How does a small protein grip a surface where oily side chains lie beside charged ones? That is the problem posed by this largely helical site on chicken S100-A11. Covering its phenylalanine, methionine and leucines can be favorable, but its lysine, arginines and aspartate need either water or a polar partner.

The target's sequence: MSKVSPTETERCIESLLAVFQRYAGREGDNLKLSKKEFRTFMNTELASFTKNQKDPAVVDRMMKRLDINSDGQLDFQEFLNLIGGIAVACHDALLVQPPHP

The starting design, a 74-residue minibinder: SPKALKAIIRNAITRTILLIAAVGDSPEGRRLARKVVRIAREARREGGDDEEELKEKIEELKDIKSKLINLLAQ

Computed backbone of the complex, before any changes:
């Protein structure tokens, strides 16, 4: 049996799965994030983006907007939609060359 | 100082990224995101160290953040 080491991209995907699974299912359904699990994920894994957030209702609004099927939880697709949006926004806003030599 | 103001701008942009991502694709969301990108690029330009211009960017980012938060509620 041949075992091939994962590529960098494959490792990124595995890491996203691992993070989602770490936070999902602490309250029953391990395929989805509850509001509490989502809030914990945001404040732990995306701390630099949430730092100094003083309106706790903003996270609730984000959850409602991301929760496409309106079941009060986020599935993995909805979670990835957020991650992809952050990545694109970072790329567009923070993609800079090093300061000129 | 200009360096301190630029750090404030960078941190404000970082904290707006999440709002941009959560709002999703819409004409107003894209317009606000483009404004954030413009501010980011201008703040990184060599020689753009006028403190009043940097303070204006900070106020503009506050306005953009408020608009993004309102857009989330829709």
């Amino acid at each position: 049996m041949s075992k091939v080491s994962p590529t960098e991209t494959e490792r990124c995907i595995e890491s996203l799965l691992a993070v989602f699974q770490r936070y999902a299912g602490r309250e029953g359904d391990n395929l989805k994030l509850s509001k509490k699990e989502f809030r914990t994920f945001m404040n732990t894994e995306l701390a630099s983006f949430t730092k100094n957030q003083k309106d706790p209702a903003v996270v609730d609004r984000m959850m409602k907007r991301l929760d496409i099927n309106s079941d009060g939880q986020l599935d993995f697709q909805e979670f990835l939609n957020l991650i992809g949006g952050i990545a694109v926004a970072c790329h567009d806003a923070l993609l800079v060359q090093p300061p000129h030599p | 100082s200009p360096k301190a103001l630029k750090a404030i701008i960078r941190n404000a942009i970082t904290r707006t990224i999440l709002l941009i991502a959560a709002v999703g694709d819409s004409p107003e969301g894209r317009r606000l995101a483009r404004k954030v990108v413009r501010i980011a690029r201008e703040a990184r330009r060599e020689g753009g160290d006028d403190e009043e211009e940097l303070k204006e960017k900070i106020e503009e980012l506050k306005d953009i953040k408020s608009k993004l938060i309102n857009l989330l509620a829709q």

Every structure and outcome here comes from a computer model's assessment of the interface, with nothing measured. Each variant makes one swap in the current lead, the best binder so far.

## Q74E

What does an acid do at the binder's tail? Q74E is predicted to bind about as well as the start and is not kept. Glutamine and glutamate both merely graze the target's R65, perhaps too loosely for opposite charges to matter.

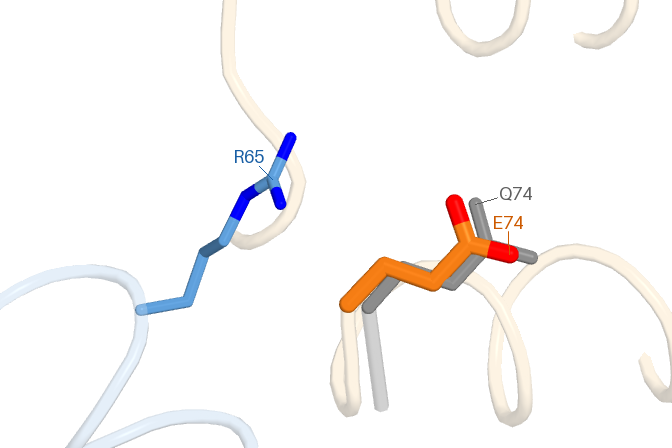
Q74E beside target R65, with the old side chain gray, the new one orange and the target blue. Dashes in these pictures mark polar contacts in a single prediction; the text counts only contacts that most of the models share.

## L19E

Can a leucine in the binder's first helix give way to a charge? L19E leaves predicted binding about level, and the leucine stays. It brushes target V58 and M62, while glutamate brushes Q53 and V58, which suggests a position on the fringe.

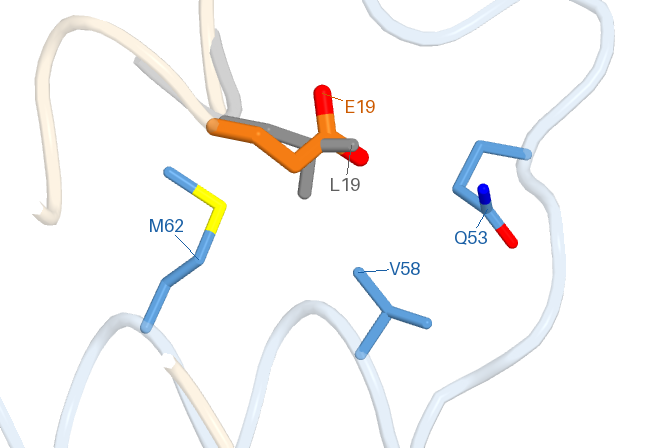
L19E with target Q53, V58 and M62.

## V23D

What about an acid further along that helix? V23D is expected to make little difference and is set aside. Aspartate keeps the valine's backbone hydrogen bond to target R65 and adds a salt bridge to it. The cost of drawing both charges away from water may cancel their attraction.

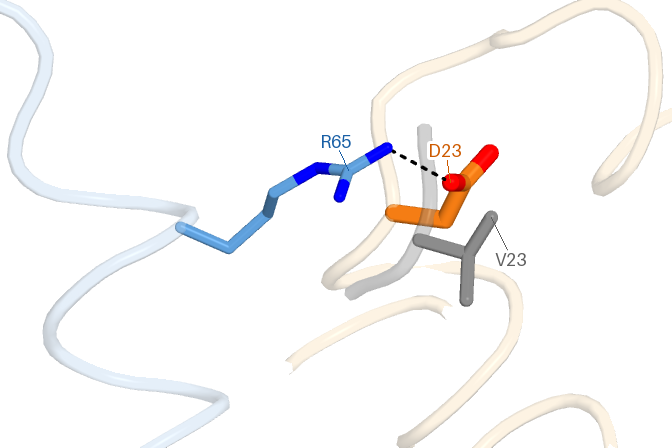
V23D with target R65.

## R15Q

What follows from removing a positive charge in the first helix? R15Q is predicted to bind slightly better and becomes the current lead. Arginine and glutamine both rest against target K51, so the neutral amide plausibly preserves the contact while easing repulsion.

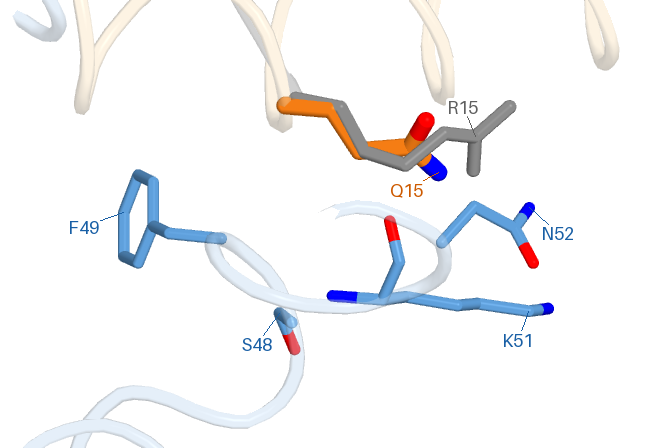
R15Q with target S48, F49, K51 and N52.

## L72Q

Can glutamine stand in for leucine in the third helix? L72Q is far less likely to bind, by the model, and is dropped. The leucine lies against target R61, M62 and R65, whereas the variant cannot be placed reliably. Arginines have hydrocarbon stems, and with the methionine these probably form a seat for a nonpolar side chain.

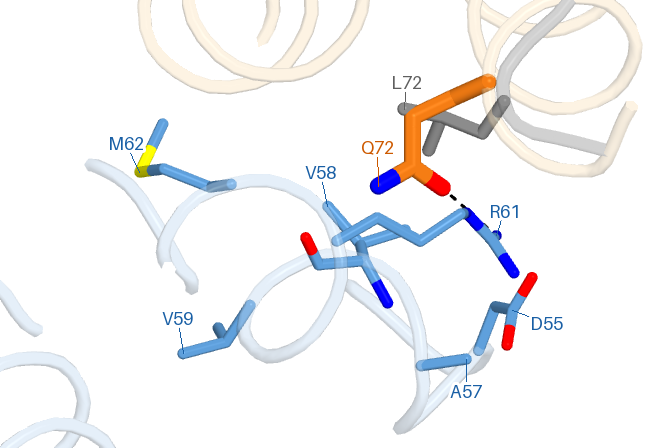
L72Q, with the old binder laid onto the new pose, near target V58, R61 and M62.

## L18M

Is one oily side chain as good as another in the middle of the interface? L18M probably hurts predicted binding, so leucine remains. Both touch target F49 and M62, but methionine reaches M42 in place of I86. Its more flexible chain may cost more to hold still.

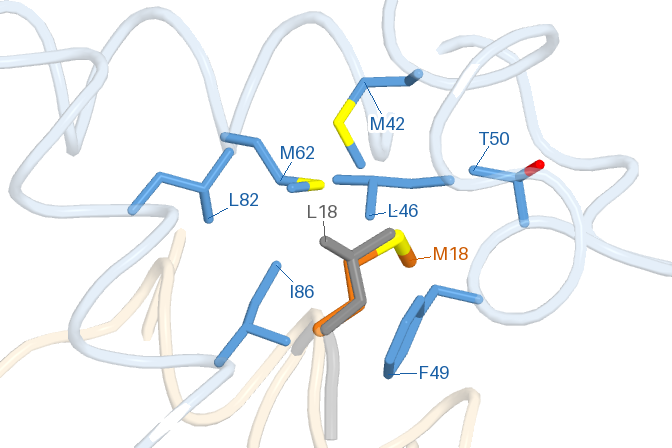
L18M among target M42, F49, M62 and I86.

## I17W

How does a large ring fare next door? I17W is predicted to bind far worse and is rejected. Isoleucine nestles among target F49, I86, A89 and C90, while the tryptophan variant has no dependable bound arrangement. The likely reading is that this pocket lacks room for the ring.

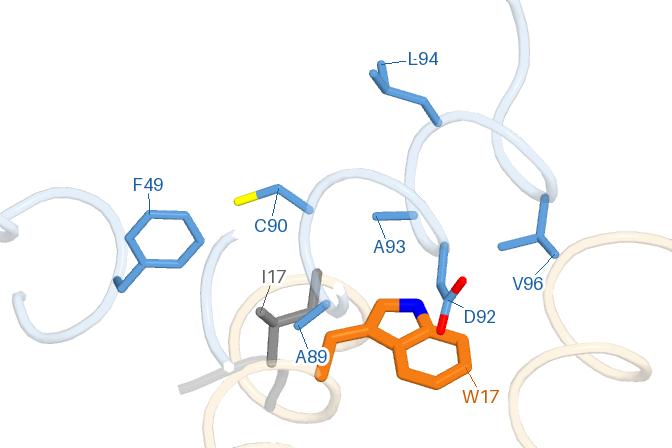
I17W with target F49, A89, C90 and L94.

## V37N

What happens when a contact on the second helix turns polar? V37N is expected to hurt, and valine is retained. Both side chains meet target D92, so that contact does not explain the decline. Asparagine may be harder to shield from water, or may suit the helix poorly.

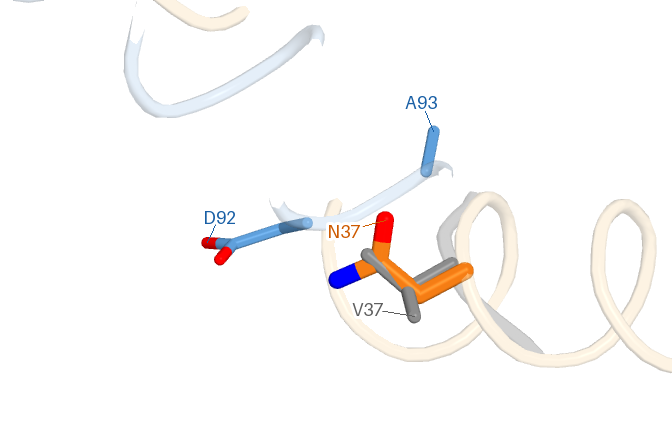
V37N with target D92 and A93.

## Q15K

What does lysine do at binder position 15? With Q15K, the model finds binding far less likely, so glutamine stays. Glutamine leans on target K51, but no trustworthy placement emerges for the variant. Repulsion between lysines may contribute, yet arginine here is only slightly behind glutamine, so charge alone cannot account for so large a drop.

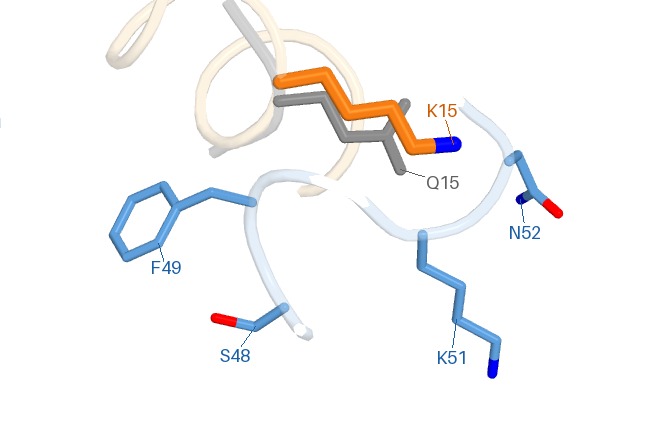
Q15K with target S48, F49, K51 and N52.

## S26W

Does bulk in a binder loop matter? S26W is predicted to bind about the same and is not adopted. Serine has no lasting contact with the target, and tryptophan only skims its R65, presumably burying little of the ring.

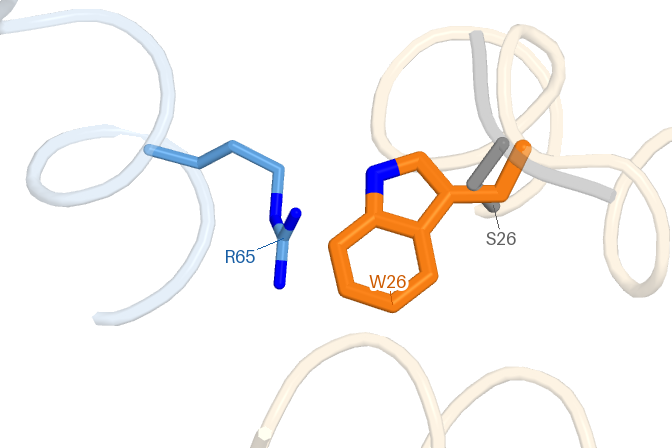
S26W with target R65.

## N11P

And proline in the first helix? N11P is predicted to bind worse and is discarded. Neither residue holds a steady contact with the target, but binder T14, Q15 and I17 lose touch with target S48, K51 and I86, respectively. Proline lacks the backbone hydrogen that a helix bonds through, so it may distort the frame carrying those residues.

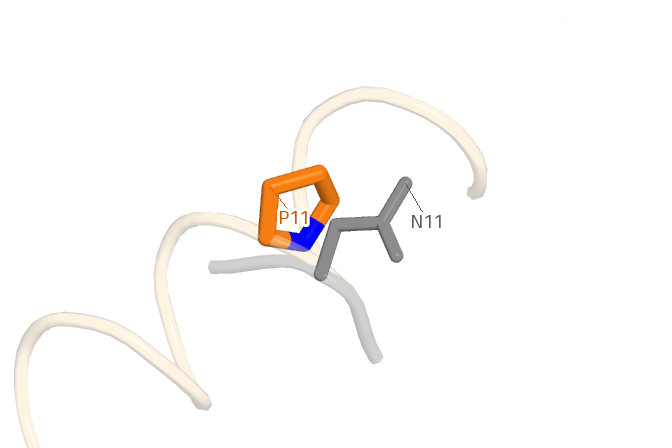
N11P, with no target residue near enough to be drawn.

## Q15W

How does binder position 15 take an aromatic side chain? Q15W leaves the modelled chance of binding about unchanged, and the current lead stands. Tryptophan trades glutamine's contact with target K51 for T50, Q53, V58 and M62. Meanwhile binder L18 loses target M62, so gains and losses may offset each other.

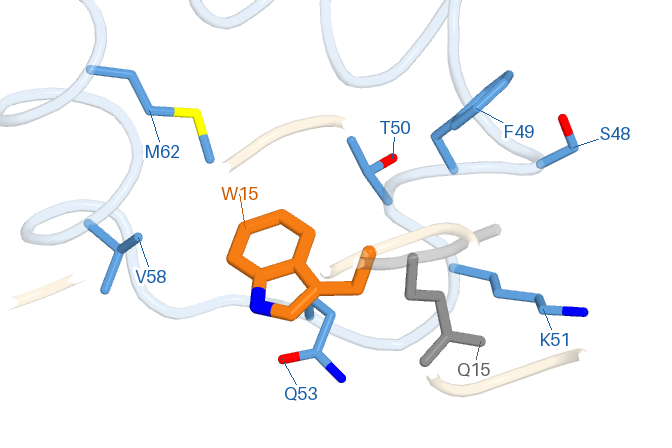
Q15W with target T50, K51, Q53, V58 and M62.

## N11D

What if binder position 11 carries a negative charge? N11D is expected to help slightly, and it joins R15Q in the current lead. Where asparagine has no steady partner, aspartate forms a salt bridge with target K51. The two side chains are nearly the same shape, which points to charge as the cause.

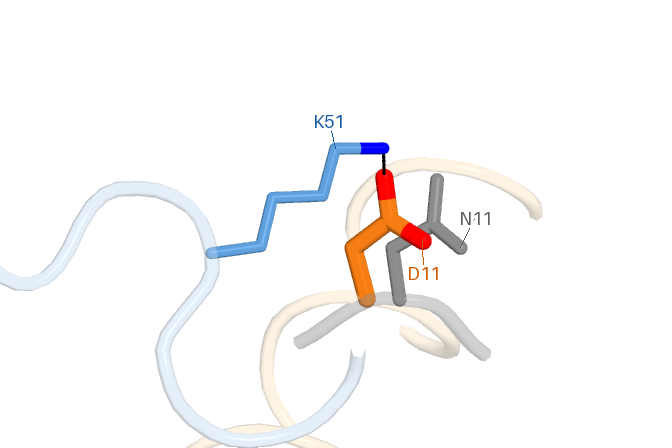
N11D with target K51.

## A22L

What comes of enlarging an alanine late in the first helix? A22L is predicted to bind no better or worse, so alanine stays. Leucine keeps the contact with target M62 and adds L66. However, binder L18 loses target F49 and binder V23 loses its hydrogen bond to target R65, possibly cancelling the gain.

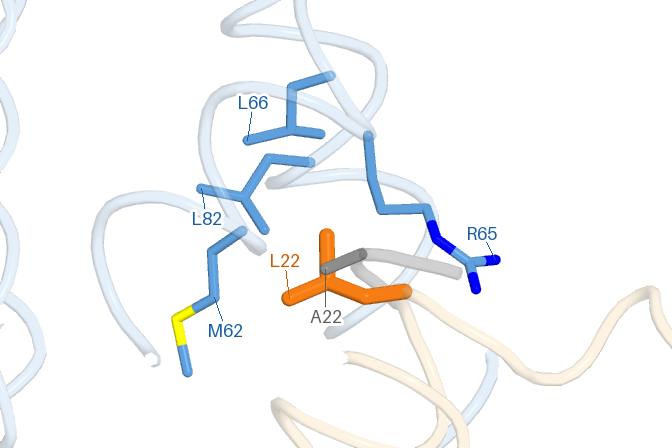
A22L with target M62, R65, L66 and L82.

## T14L

How does leucine compare with threonine at binder position 14? T14L is predicted to bind better and is carried into the current lead. Leucine retains threonine's contacts with target S48 and F49 and also reaches L94. It probably covers this oily patch more fully, and it generally favors a helix more than threonine does.

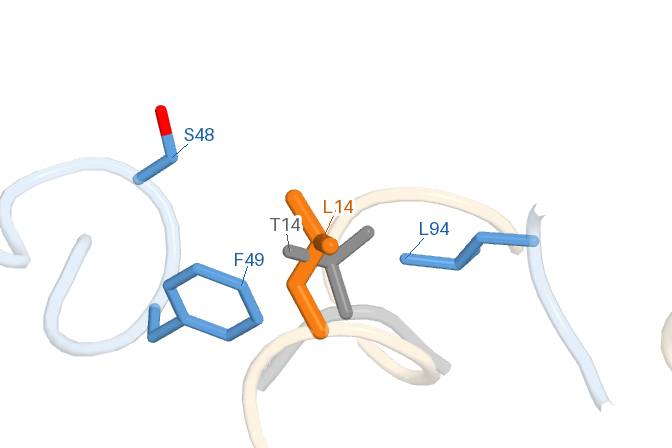
T14L with target S48, F49 and L94.

## V37A

Does size matter at binder position 37? V37A is expected to have little effect and is not kept. In the current lead, valine touches target D92 and A93, while alanine touches only D92. Since shrinking is tolerated, asparagine's trouble here more likely reflects polarity or helix preference.

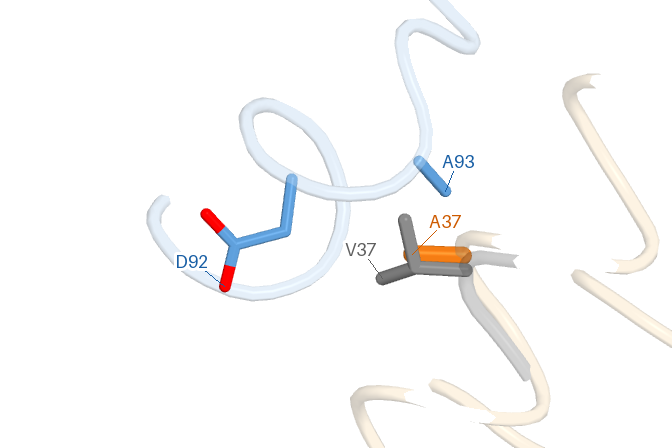
V37A with target D92 and A93.

## L14I

Are leucine and its isomer interchangeable? L14I is less likely to bind, by the model, so leucine remains. Isoleucine keeps target F49 and L94 but loses S48, and the salt bridge from binder D11 to target K51 disappears. Like threonine, isoleucine branches next to the backbone, which suggests that shape matters here as well as oiliness.

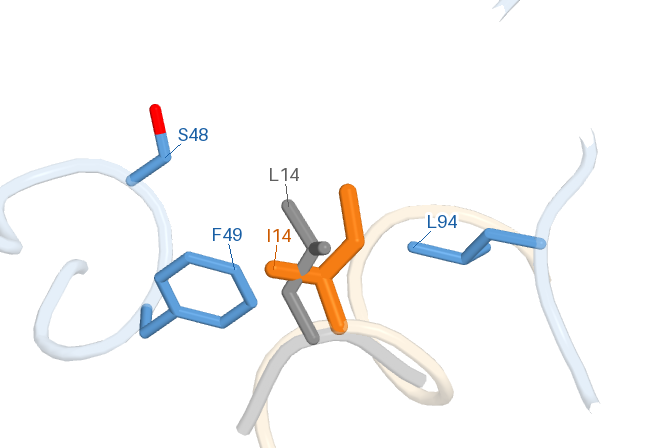
L14I with target S48, F49 and L94.

## Q15L

What does leucine do at binder position 15? Q15L is predicted to bind about equally well, and glutamine is retained. In the current lead, glutamine hydrogen-bonds to the backbone of target K51, while leucine settles against target N52 and Q53. That hydrogen bond therefore seems replaceable.

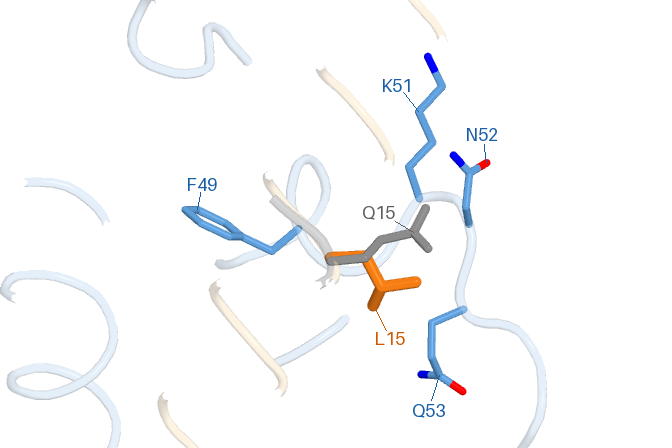
Q15L with target F49, K51, N52 and Q53.

## What the target asks for

The best design overall is N11D+T14L+R15Q. It is predicted to bind far better than the start, with moderate confidence in the modelled interface.

Its sequence: SPKALKAIIRDAILQTILLIAAVGDSPEGRRLARKVVRIAREARREGGDDEEELKEKIEELKDIKSKLINLLAQ

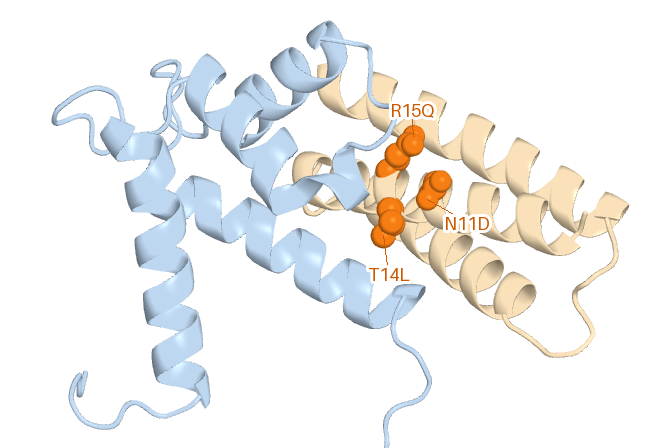
The whole final complex, with the target pale blue, the binder pale orange and the side chains changed by N11D+T14L+R15Q as orange spheres.

The predictions favor a first helix with a closely fitted nonpolar face. Binder L14, I17 and L18 all meet target F49, and between them they also cover the target's M62, I86, A89, C90 and L94. On the third helix, binder L72 supplies a nonpolar side chain against target R61, M62 and R65, while the backbones of binder V23, I69 and L71 hydrogen-bond to those arginines.

Around target K51, the model mildly prefers aspartate at binder position 11 and an uncharged residue at 15, where glutamine, leucine and tryptophan fare alike. Binder position 37 accepts a small nonpolar residue, valine or alanine. Acids at binder positions 19, 23 and 74, or extra bulk at 22 and 26, bring no predicted gain.

In the binder, the predictions argue most strongly against tryptophan at 17, glutamine at 72 and lysine at 15. They also disfavor proline at 11, isoleucine at 14, asparagine at 37 and probably methionine at 18.